# Editing a nanobody against a bacterial four-helix bundle

The target was a bacterial four-helix bundle protein.

Target sequence: MLEKTMTPFQNRLKKLMHQFVKYTYKVSKQFPKEELYSSVSQARRAALSVVLNYVEGYCRRRFKVKLNFYEIAYGSLGETRYLYYFALDEGWITKEGYTEAVKLADEIGAMLWSEIESVEDKADREK

Starting nanobody, numbered sequentially along the chain: QVQLQESGGGLVQAGGSLRLSCAASGSLDSFLTMGWYRQAPGKEREFVATILYLGSTYYADSVKGRFTISRDNAKNTVYLQMNSLKPEDTAVYYCAVGNGLRFRRAGSWDYWGQGTQVTVSS

A model of the two together, with the target as the first chain:
């Protein structure tokens, strides 16, 4: 049960995160079979962690708590972005596949950073 | 590296509309964030609107619902449709591009245009 209706900005951010998770599940199928319980698992967990932590932070009332979850989401985005780079460097995915992932990750990152800044300002005032 | 050319400014009566354009040229090795700022005489430059590479937008409260930012990635051009203009919208409008991370902060933008004057008469 959410206390607030998401703004259009927040709805788009969550939608892009969802798209990123689905893309990661699709692309990780291209990883070698021996990576099923390592790189595949890590990529999927990291990508899912982005949206799950964002939703958790959105649902929390206190700005310091929100900020903590949003920062974890931001870190998970960085982790996932690195795993895509690693997959490209290993030759597991194409340059086109990598580029699509980065476009999503960078848009998500910029939007999430904007929300982190907004929440950080509020948390500082309500100490 | 990247050069910006604004156009579309001018004189308009209150309640009217204008459409600004800004074409970016040069090396486009990254996914650029594009935006508009404005500066009225004697005031600091203020944020108006931003559009990210995949089309996500963010607006200043003072223009929300009246202004619409859009982009054409094939032409590397950003647009600002300004409707229901008020005398308070009078300013020099600047186009900007950058890496997108801190798009709400003026210091985050790498390249700026020369500006185009918008004057709204009462």
């Amino acid at each position: 049960m959410l206390e607030k209706t998401m703004t259009p900005f927040q709805n788009r951010l969550k939608k892009l995160m969802h798209q990123f998770v689905k893309y990661t599940y699709k692309v990780s199928k291209q990883f070698p079979k021996e990576e099923l319980y390592s790189s595949v698992s890590q990529a999927r967990r990291a990508a899912l962690s982005v949206v799950l932590n964002y939703v958790e932070g959105y649902c929390r009332r206190r700005f310091k708590v929100k900020l903590n979850f949003y920062e974890i989401a931001y870190g998970s985005l960085g982790e996932t972005r690195y795993l895509y780079y690693f997959a490209l460097d290993e030759g597991w995915i194409t340059k086109e596949g990598y580029t699509e992932a980065v476009k999503l990750a960078d848009e998500i990152g910029a939007m999430l950073w904007s929300e982190i800044e907004s929440v950080e300002d509020k948390a500082d005032r309500e100490k | 590296q990247v050069q910006l050319q604004e156009s579309g400014g001018g004189l308009v009566q209150a309640g009217g509309s204008l459409r600004l354009s800004c074409a970016a040229s040069g090396s486009l090795d990254s996914f650029l964030t594009m935006g508009w700022y404005r500066q009225a005489p004697g005031k600091e430059r203020e944020f108006v609107a931003t559009i990210l590479y995949l089309g996500s937008t963010y607006y200043a409260d003072s223009v929300k619902g009246r202004f619409t930012i859009s982009r054409d990635n094939a032409k590397n051009t950003v647009y600002l449709q300004m409707n229901s203009l008020k005398p308070e919208d009078t300013a020099v409008y600047y186009c900007a591009v950058g890496n997108g991370l801190r798009f709400r902060r003026a210091g985050s933008w790498d390249y700026w245009g020369q500006g185009t004057q918008v004057t709204v008469s009462s």

Every structure and binding outcome here was a computer prediction, not a measurement.

## The CDR2 and CDR3 loops

The first trial, L101F+F103I, changed CDR3, where Leu101 rested against the target's Tyr74 and Trp113, and Phe103 against its Phe9, Ala110 and Ser114. The model suggested that the pair left affinity far lower than in the starting design. The nanobody could no longer be placed reliably. Branched isoleucine may have been a poor substitute for a flat ring, though either edit could have contributed.

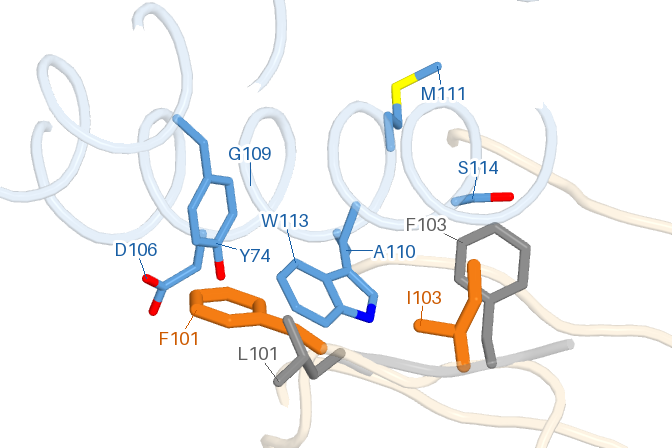
L101F+F103I near the target's Tyr74, Ala110, Trp113 and Ser114, with old side chains gray, new ones orange and target residues blue. Only one of the repeated predictions is pictured each time, with dashes for its possible hydrogen bonds; the description keeps to bonds found in a majority of the models.

S56T+L101F combined the same Leu101 edit with one in CDR2, where Ser56 hydrogen-bonded to the target's Arg12 and Glu107 and nestled against both and Met111. The pair was expected to weaken binding. Thr56 kept the hydrogen bonds but fitted closely only against Met111, while Phe101 touched the target's Tyr74 and Gly109 without Trp113. The binder's Leu54 and Phe103 also lost contacts, hinting at a small shift in how it sat.

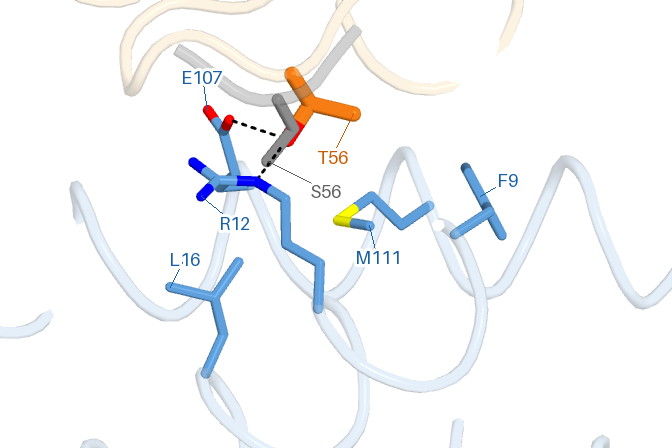
S56T beside the target's Arg12, Glu107 and Met111.

Next came G55P+S56G, altering Ser56 and its neighbor Gly55, whose backbone hydrogen-bonded to the target's Glu107. Predicted binding was greatly diminished, and no dependable pose emerged. Proline has no backbone NH to donate and glycine has no hydroxyl, so the pair probably dismantled the hydrogen bonding around Glu107.

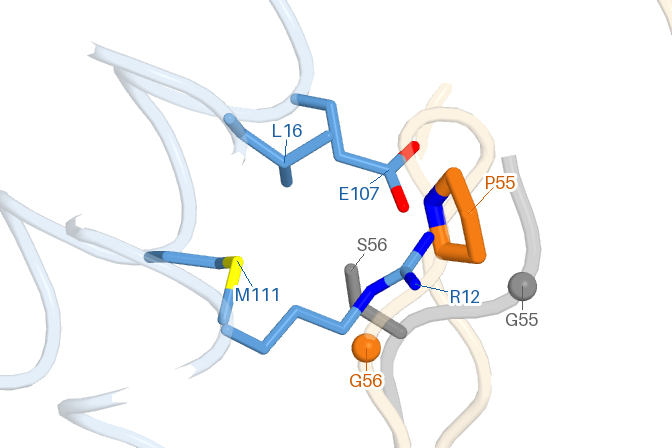
G55P+S56G laid onto the earlier design's pose, near the target's Arg12, Glu107 and Met111.

L52Y+T57S replaced Leu52, which lay against the target's Glu107 and Ala110, and Thr57, which only grazed its Phe9. The model put affinity far below that of the running best, still the starting design. The binding position became uncertain. Tyrosine may have been too bulky so close to the helix, but it was not tested alone.

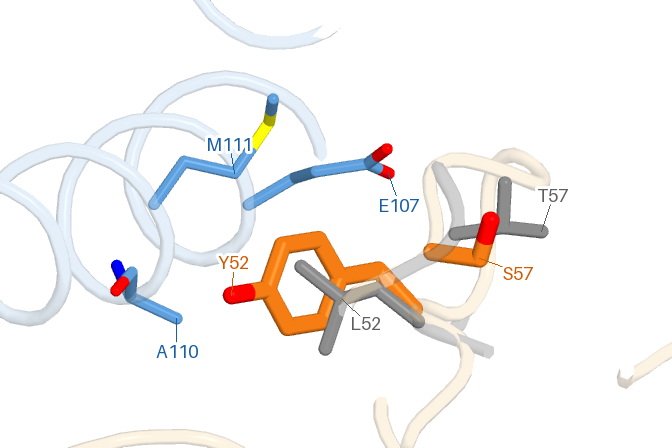
L52Y+T57S by the target's Glu107, Ala110 and Met111.

## The periphery and the CDR2 turn

L28I+W109Y changed Leu28 in CDR1 and Trp109 in CDR3, neither in steady contact with the target. The edits were expected to improve binding greatly, and this design became the running best.

The new residues made no steady contact either, but others rearranged. The binder's Leu32 met the target's Asp106, Tyr53 gained a hydrogen bond to its Lys103, and Arg104 formed a salt bridge with its Glu117. Meanwhile, Phe31 and Leu54 stopped leaning on the target's Lys103, and Leu101 left its Trp113. The effect was presumably indirect, perhaps through loop shape, and could not be assigned to either edit.

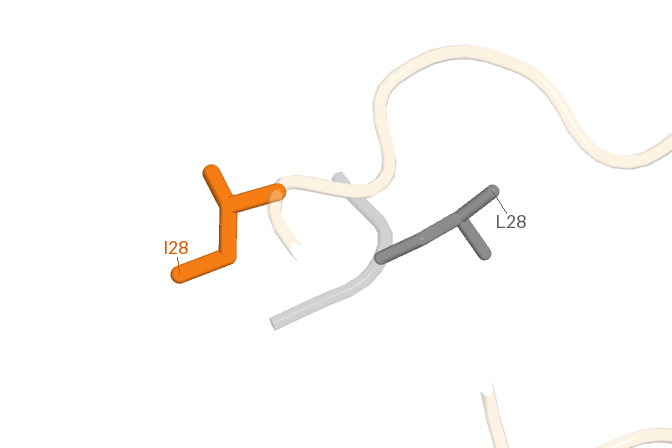
L28I, with no target residue close enough to be drawn.

L32M+L54P altered that Leu32 contact along with Leu54, which touched the target's Leu104 and Glu107 and made backbone hydrogen bonds to its Arg12 and Glu107. Modelled binding fell sharply, with no trustworthy placement. Proline plausibly distorted a turn that bound through its backbone, although methionine's share was unknown.

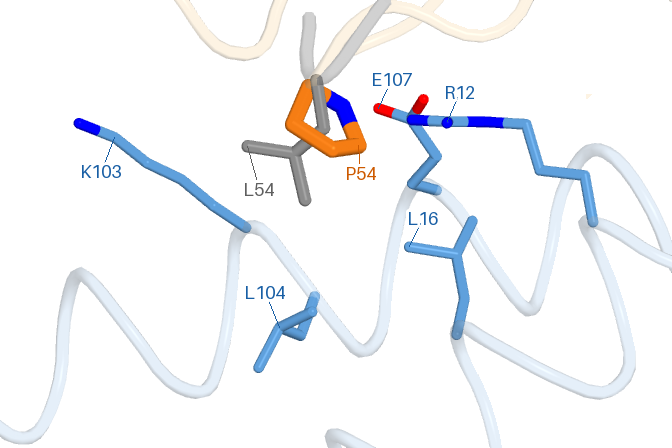
L54P laid onto the earlier design's pose, near the target's Arg12, Leu104 and Glu107.

## CDR3 along the target's helix

R104V+R105F replaced two arginines that formed salt bridges with the target's Glu117. Arg104 also hydrogen-bonded to its Ser114 and Ser118. The model suggested that affinity ended up far lower than before, and it settled on no clear pose. Valine and phenylalanine offer neither charge nor side-chain hydrogen bonds, a likely mismatch for this polar patch.

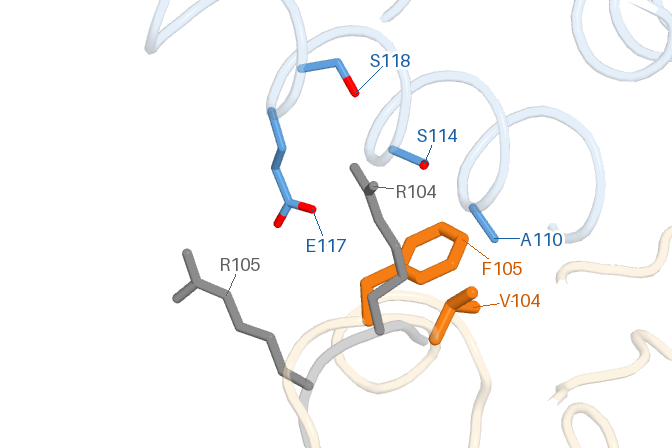
R104V+R105F laid onto the earlier design's pose, near the target's Ser114, Glu117 and Ser118.

R102M+F103M exchanged Arg102, which lay against the target's Trp113 and paired with its Glu117, and Phe103, which spanned its Phe9, Ala110 and Ser114. This was expected to weaken binding severely. Met102 retained Trp113 without the salt bridge, Met103 held only Ala110, and the binder's Leu101 slipped off the target's Tyr74. Flexible methionine seemed unable to cover the ring's footprint, though the lost charge might also have mattered.

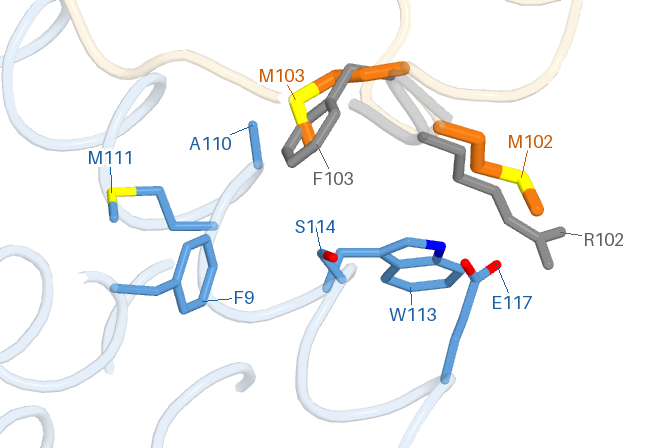
R102M+F103M near the target's Phe9, Ala110, Trp113 and Glu117.

T57Y+F103T changed that ring again, together with Thr57 at the fringe of the target's Phe9. Predicted binding was diminished. Tyr57 still only brushed Phe9, and Thr103 scarcely reached the target's Ala110. The binder's Arg104 also lost its salt bridge and some hydrogen bonds, suggesting that Phe103 had helped position its neighbor.

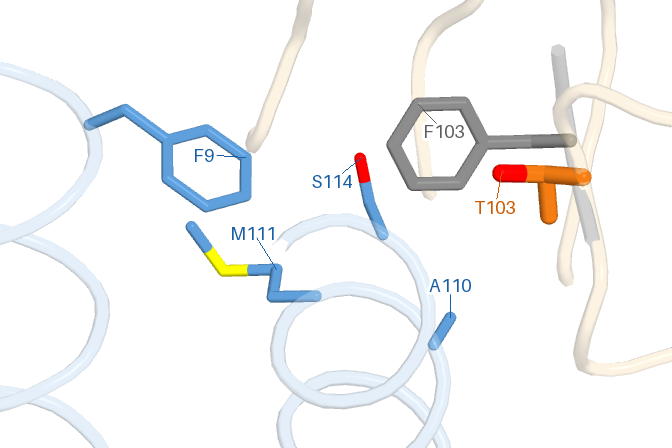
F103T facing the target's Phe9, Ala110 and Ser114.

L101F+R102A replaced Leu101, by then touching the target's Tyr74 and Ala110, and Arg102, with its contacts to Trp113 and Glu117. The model placed affinity higher than before, and both edits joined L28I+W109Y in the running best.

Phe101 spread across the target's Tyr74, Asp106, Gly109, Ala110 and Trp113, while Ala102 made only glancing contact. Small glycine and alanine residues leave room on a helix for a ring, and that broader fit may have outweighed the lost salt bridge. L101F had fared poorly with other partners, however, so its value probably depended on its surroundings.

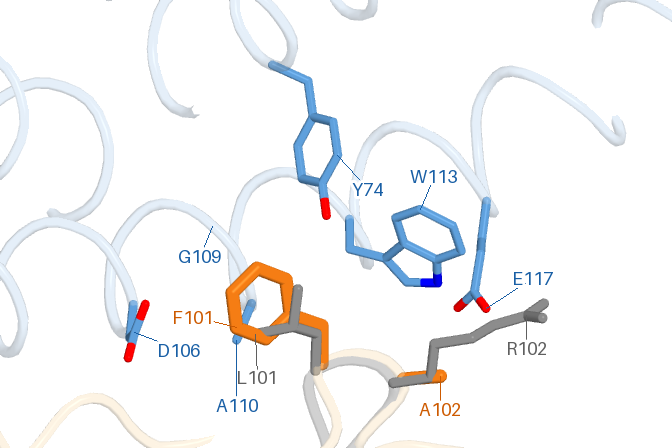
L101F+R102A by the target's Tyr74, Gly109, Ala110, Trp113 and Glu117.

## Around the target's Phe9, Glu107 and Glu117

Y58G+R105V removed Tyr58's ring from the target's Phe9 and Arg105's charge from its Glu117. The pair was expected to weaken binding greatly. With no reliable pose to inspect, the aromatic contact, the salt bridge or both could have been responsible.

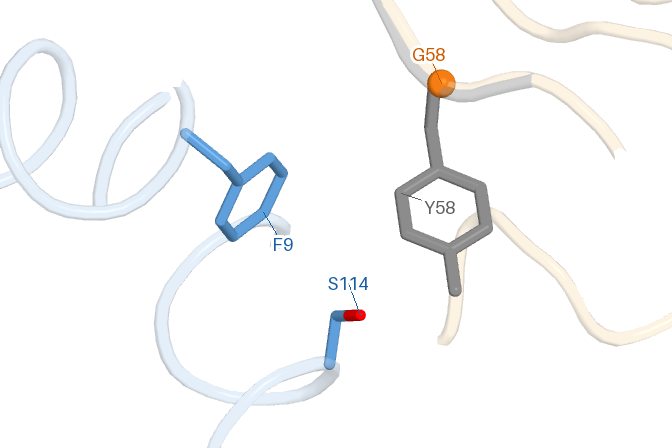
Y58G laid onto the earlier design's pose, near the target's Phe9 and Ser114.

Y53E+L54H returned to CDR2. Tyr53 lay along the target's Lys103 and hydrogen-bonded to it, Leu54 touched its Leu104 and Glu107, and both backbones bonded to Glu107. Computed binding dropped steeply, and the nanobody's position was unresolved. Glutamate might have paired with Lys103, but it also brought negative charge near Glu107, while histidine made a greasy contact more polar.

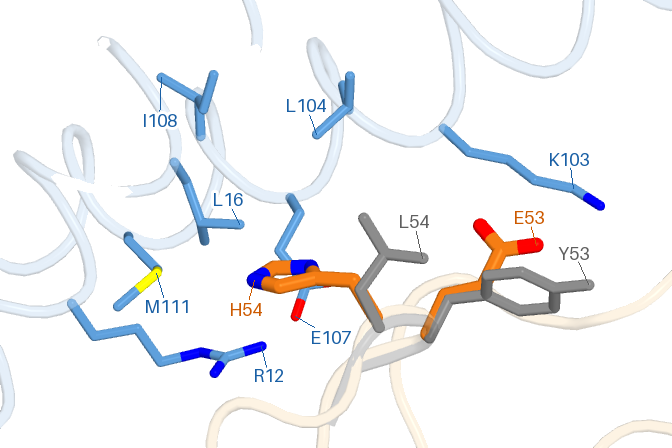
Y53E+L54H laid onto the earlier design's pose, near the target's Lys103, Leu104 and Glu107.

F103L+R104H changed Phe103, against the target's Phe9, Ala110 and Ser114, and Arg104, bonded to its Ser114, Glu117 and Ser118. The model suggested lower affinity than for the running best. Leu103 just skimmed Ala110 and Ser114, and His104 hardly met Glu117. Both replacements were shorter and apparently lacked the reach.

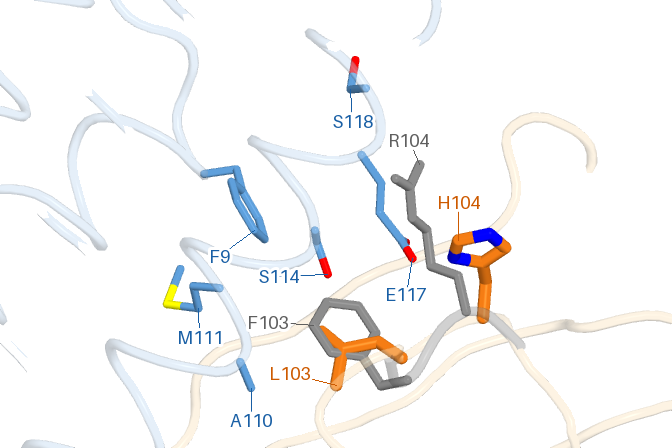
F103L+R104H facing the target's Phe9, Ala110, Ser114 and Glu117.

L52M+Y53R swapped Leu52, against the target's Glu107 and Ala110, and Tyr53, bonded to its Lys103 and Glu107. The edits were expected to leave binding about as it was, and were not carried forward. Met52 traded Ala110 for the target's Met111. Arg53 lost the hydrogen bond to Lys103 but still lay along it and kept the backbone bond to Glu107. Although the binder's Ser56 sat less snugly against the target's Arg12, the surviving backbone bonds may explain the tolerance.

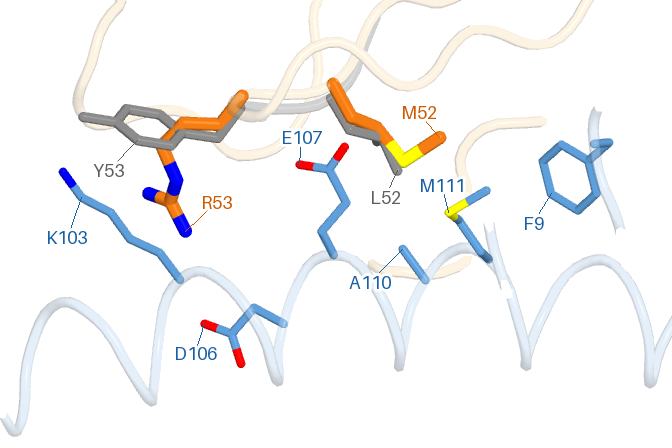
L52M+Y53R near the target's Lys103, Glu107, Ala110 and Met111.

F101Y+R104M added a hydroxyl to the ring lying between the target's Tyr74 and Trp113, and replaced Arg104 at its Ser114, Glu117 and Ser118. Predicted binding was strongly diminished. Tyr101 kept the ring's contacts and added a hydrogen bond to the target's Asp106, but Met104 merely brushed Ser114, and the binder's Tyr53 lost its hydrogen bond to the target's Lys103. Losing arginine's polar network was the likelier cause.

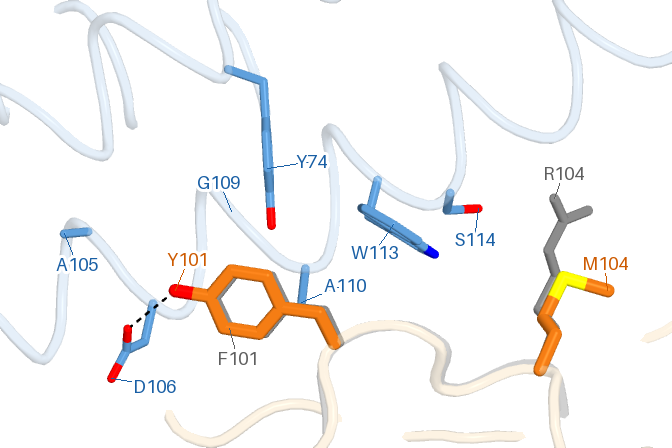
F101Y+R104M by the target's Tyr74, Asp106, Trp113 and Ser114.

Y58M+R104V replaced Tyr58, against the target's Phe9, and again Arg104, bonded around its Glu117. The model left affinity far lower than before and found no convincing pose. This fitted the other Arg104 replacements, though losing Tyr58's ring may have added to the cost.

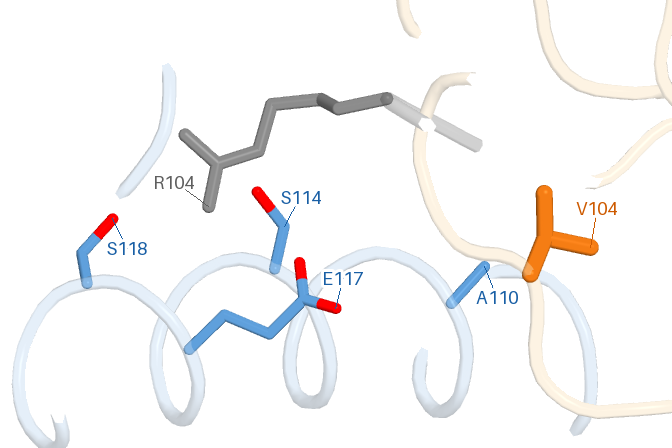
R104V laid onto the earlier design's pose, near the target's Ser114, Glu117 and Ser118.

## What the target wants from a binder

The best design overall carried L28I+L101F+R102A+W109Y. It was predicted to bind far better than the starting nanobody, with a confidently modelled interface.

Final sequence: QVQLQESGGGLVQAGGSLRLSCAASGSIDSFLTMGWYRQAPGKEREFVATILYLGSTYYADSVKGRFTISRDNAKNTVYLQMNSLKPEDTAVYYCAVGNGFAFRRAGSYDYWGQGTQVTVSS

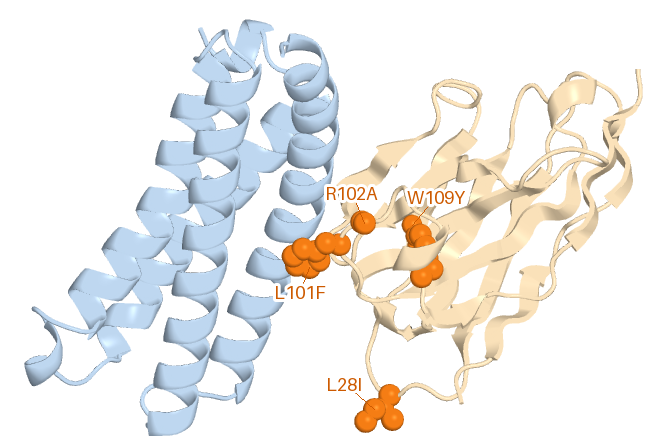
The whole final complex, with the target pale blue, the binder pale orange and side chains that differ from the start as orange spheres.

Since every trial paired two edits, the lessons for individual positions remained inferences. In CDR2, the predictions favored an intact backbone at binder positions 53 to 56 to hydrogen-bond with the target's Glu107, with Leu54, Gly55 and Ser56 retained and Arg12 as a further target partner. Binder positions 52 and 53 tolerated methionine and arginine together.

Elsewhere, they favored aromatic rings: the binder's Tyr58 and Phe103 against the target's Phe9, and Phe101, paired with a small Ala102, over its Gly109 and Ala110. The target's Glu117 suited long, positive side chains at binder positions 104 and 105, with Arg104 also reaching its Ser114 and Ser118. Away from the contact surface, the binder's Ile28 and Tyr109 were favored as a pair.

The predictions argued against proline in the CDR2 turn, nonaromatic residues at binder positions 58 and 103, and losing either Arg104 or Arg105. More tentatively, they disfavored a bulky ring at 52 and negative charge at 53.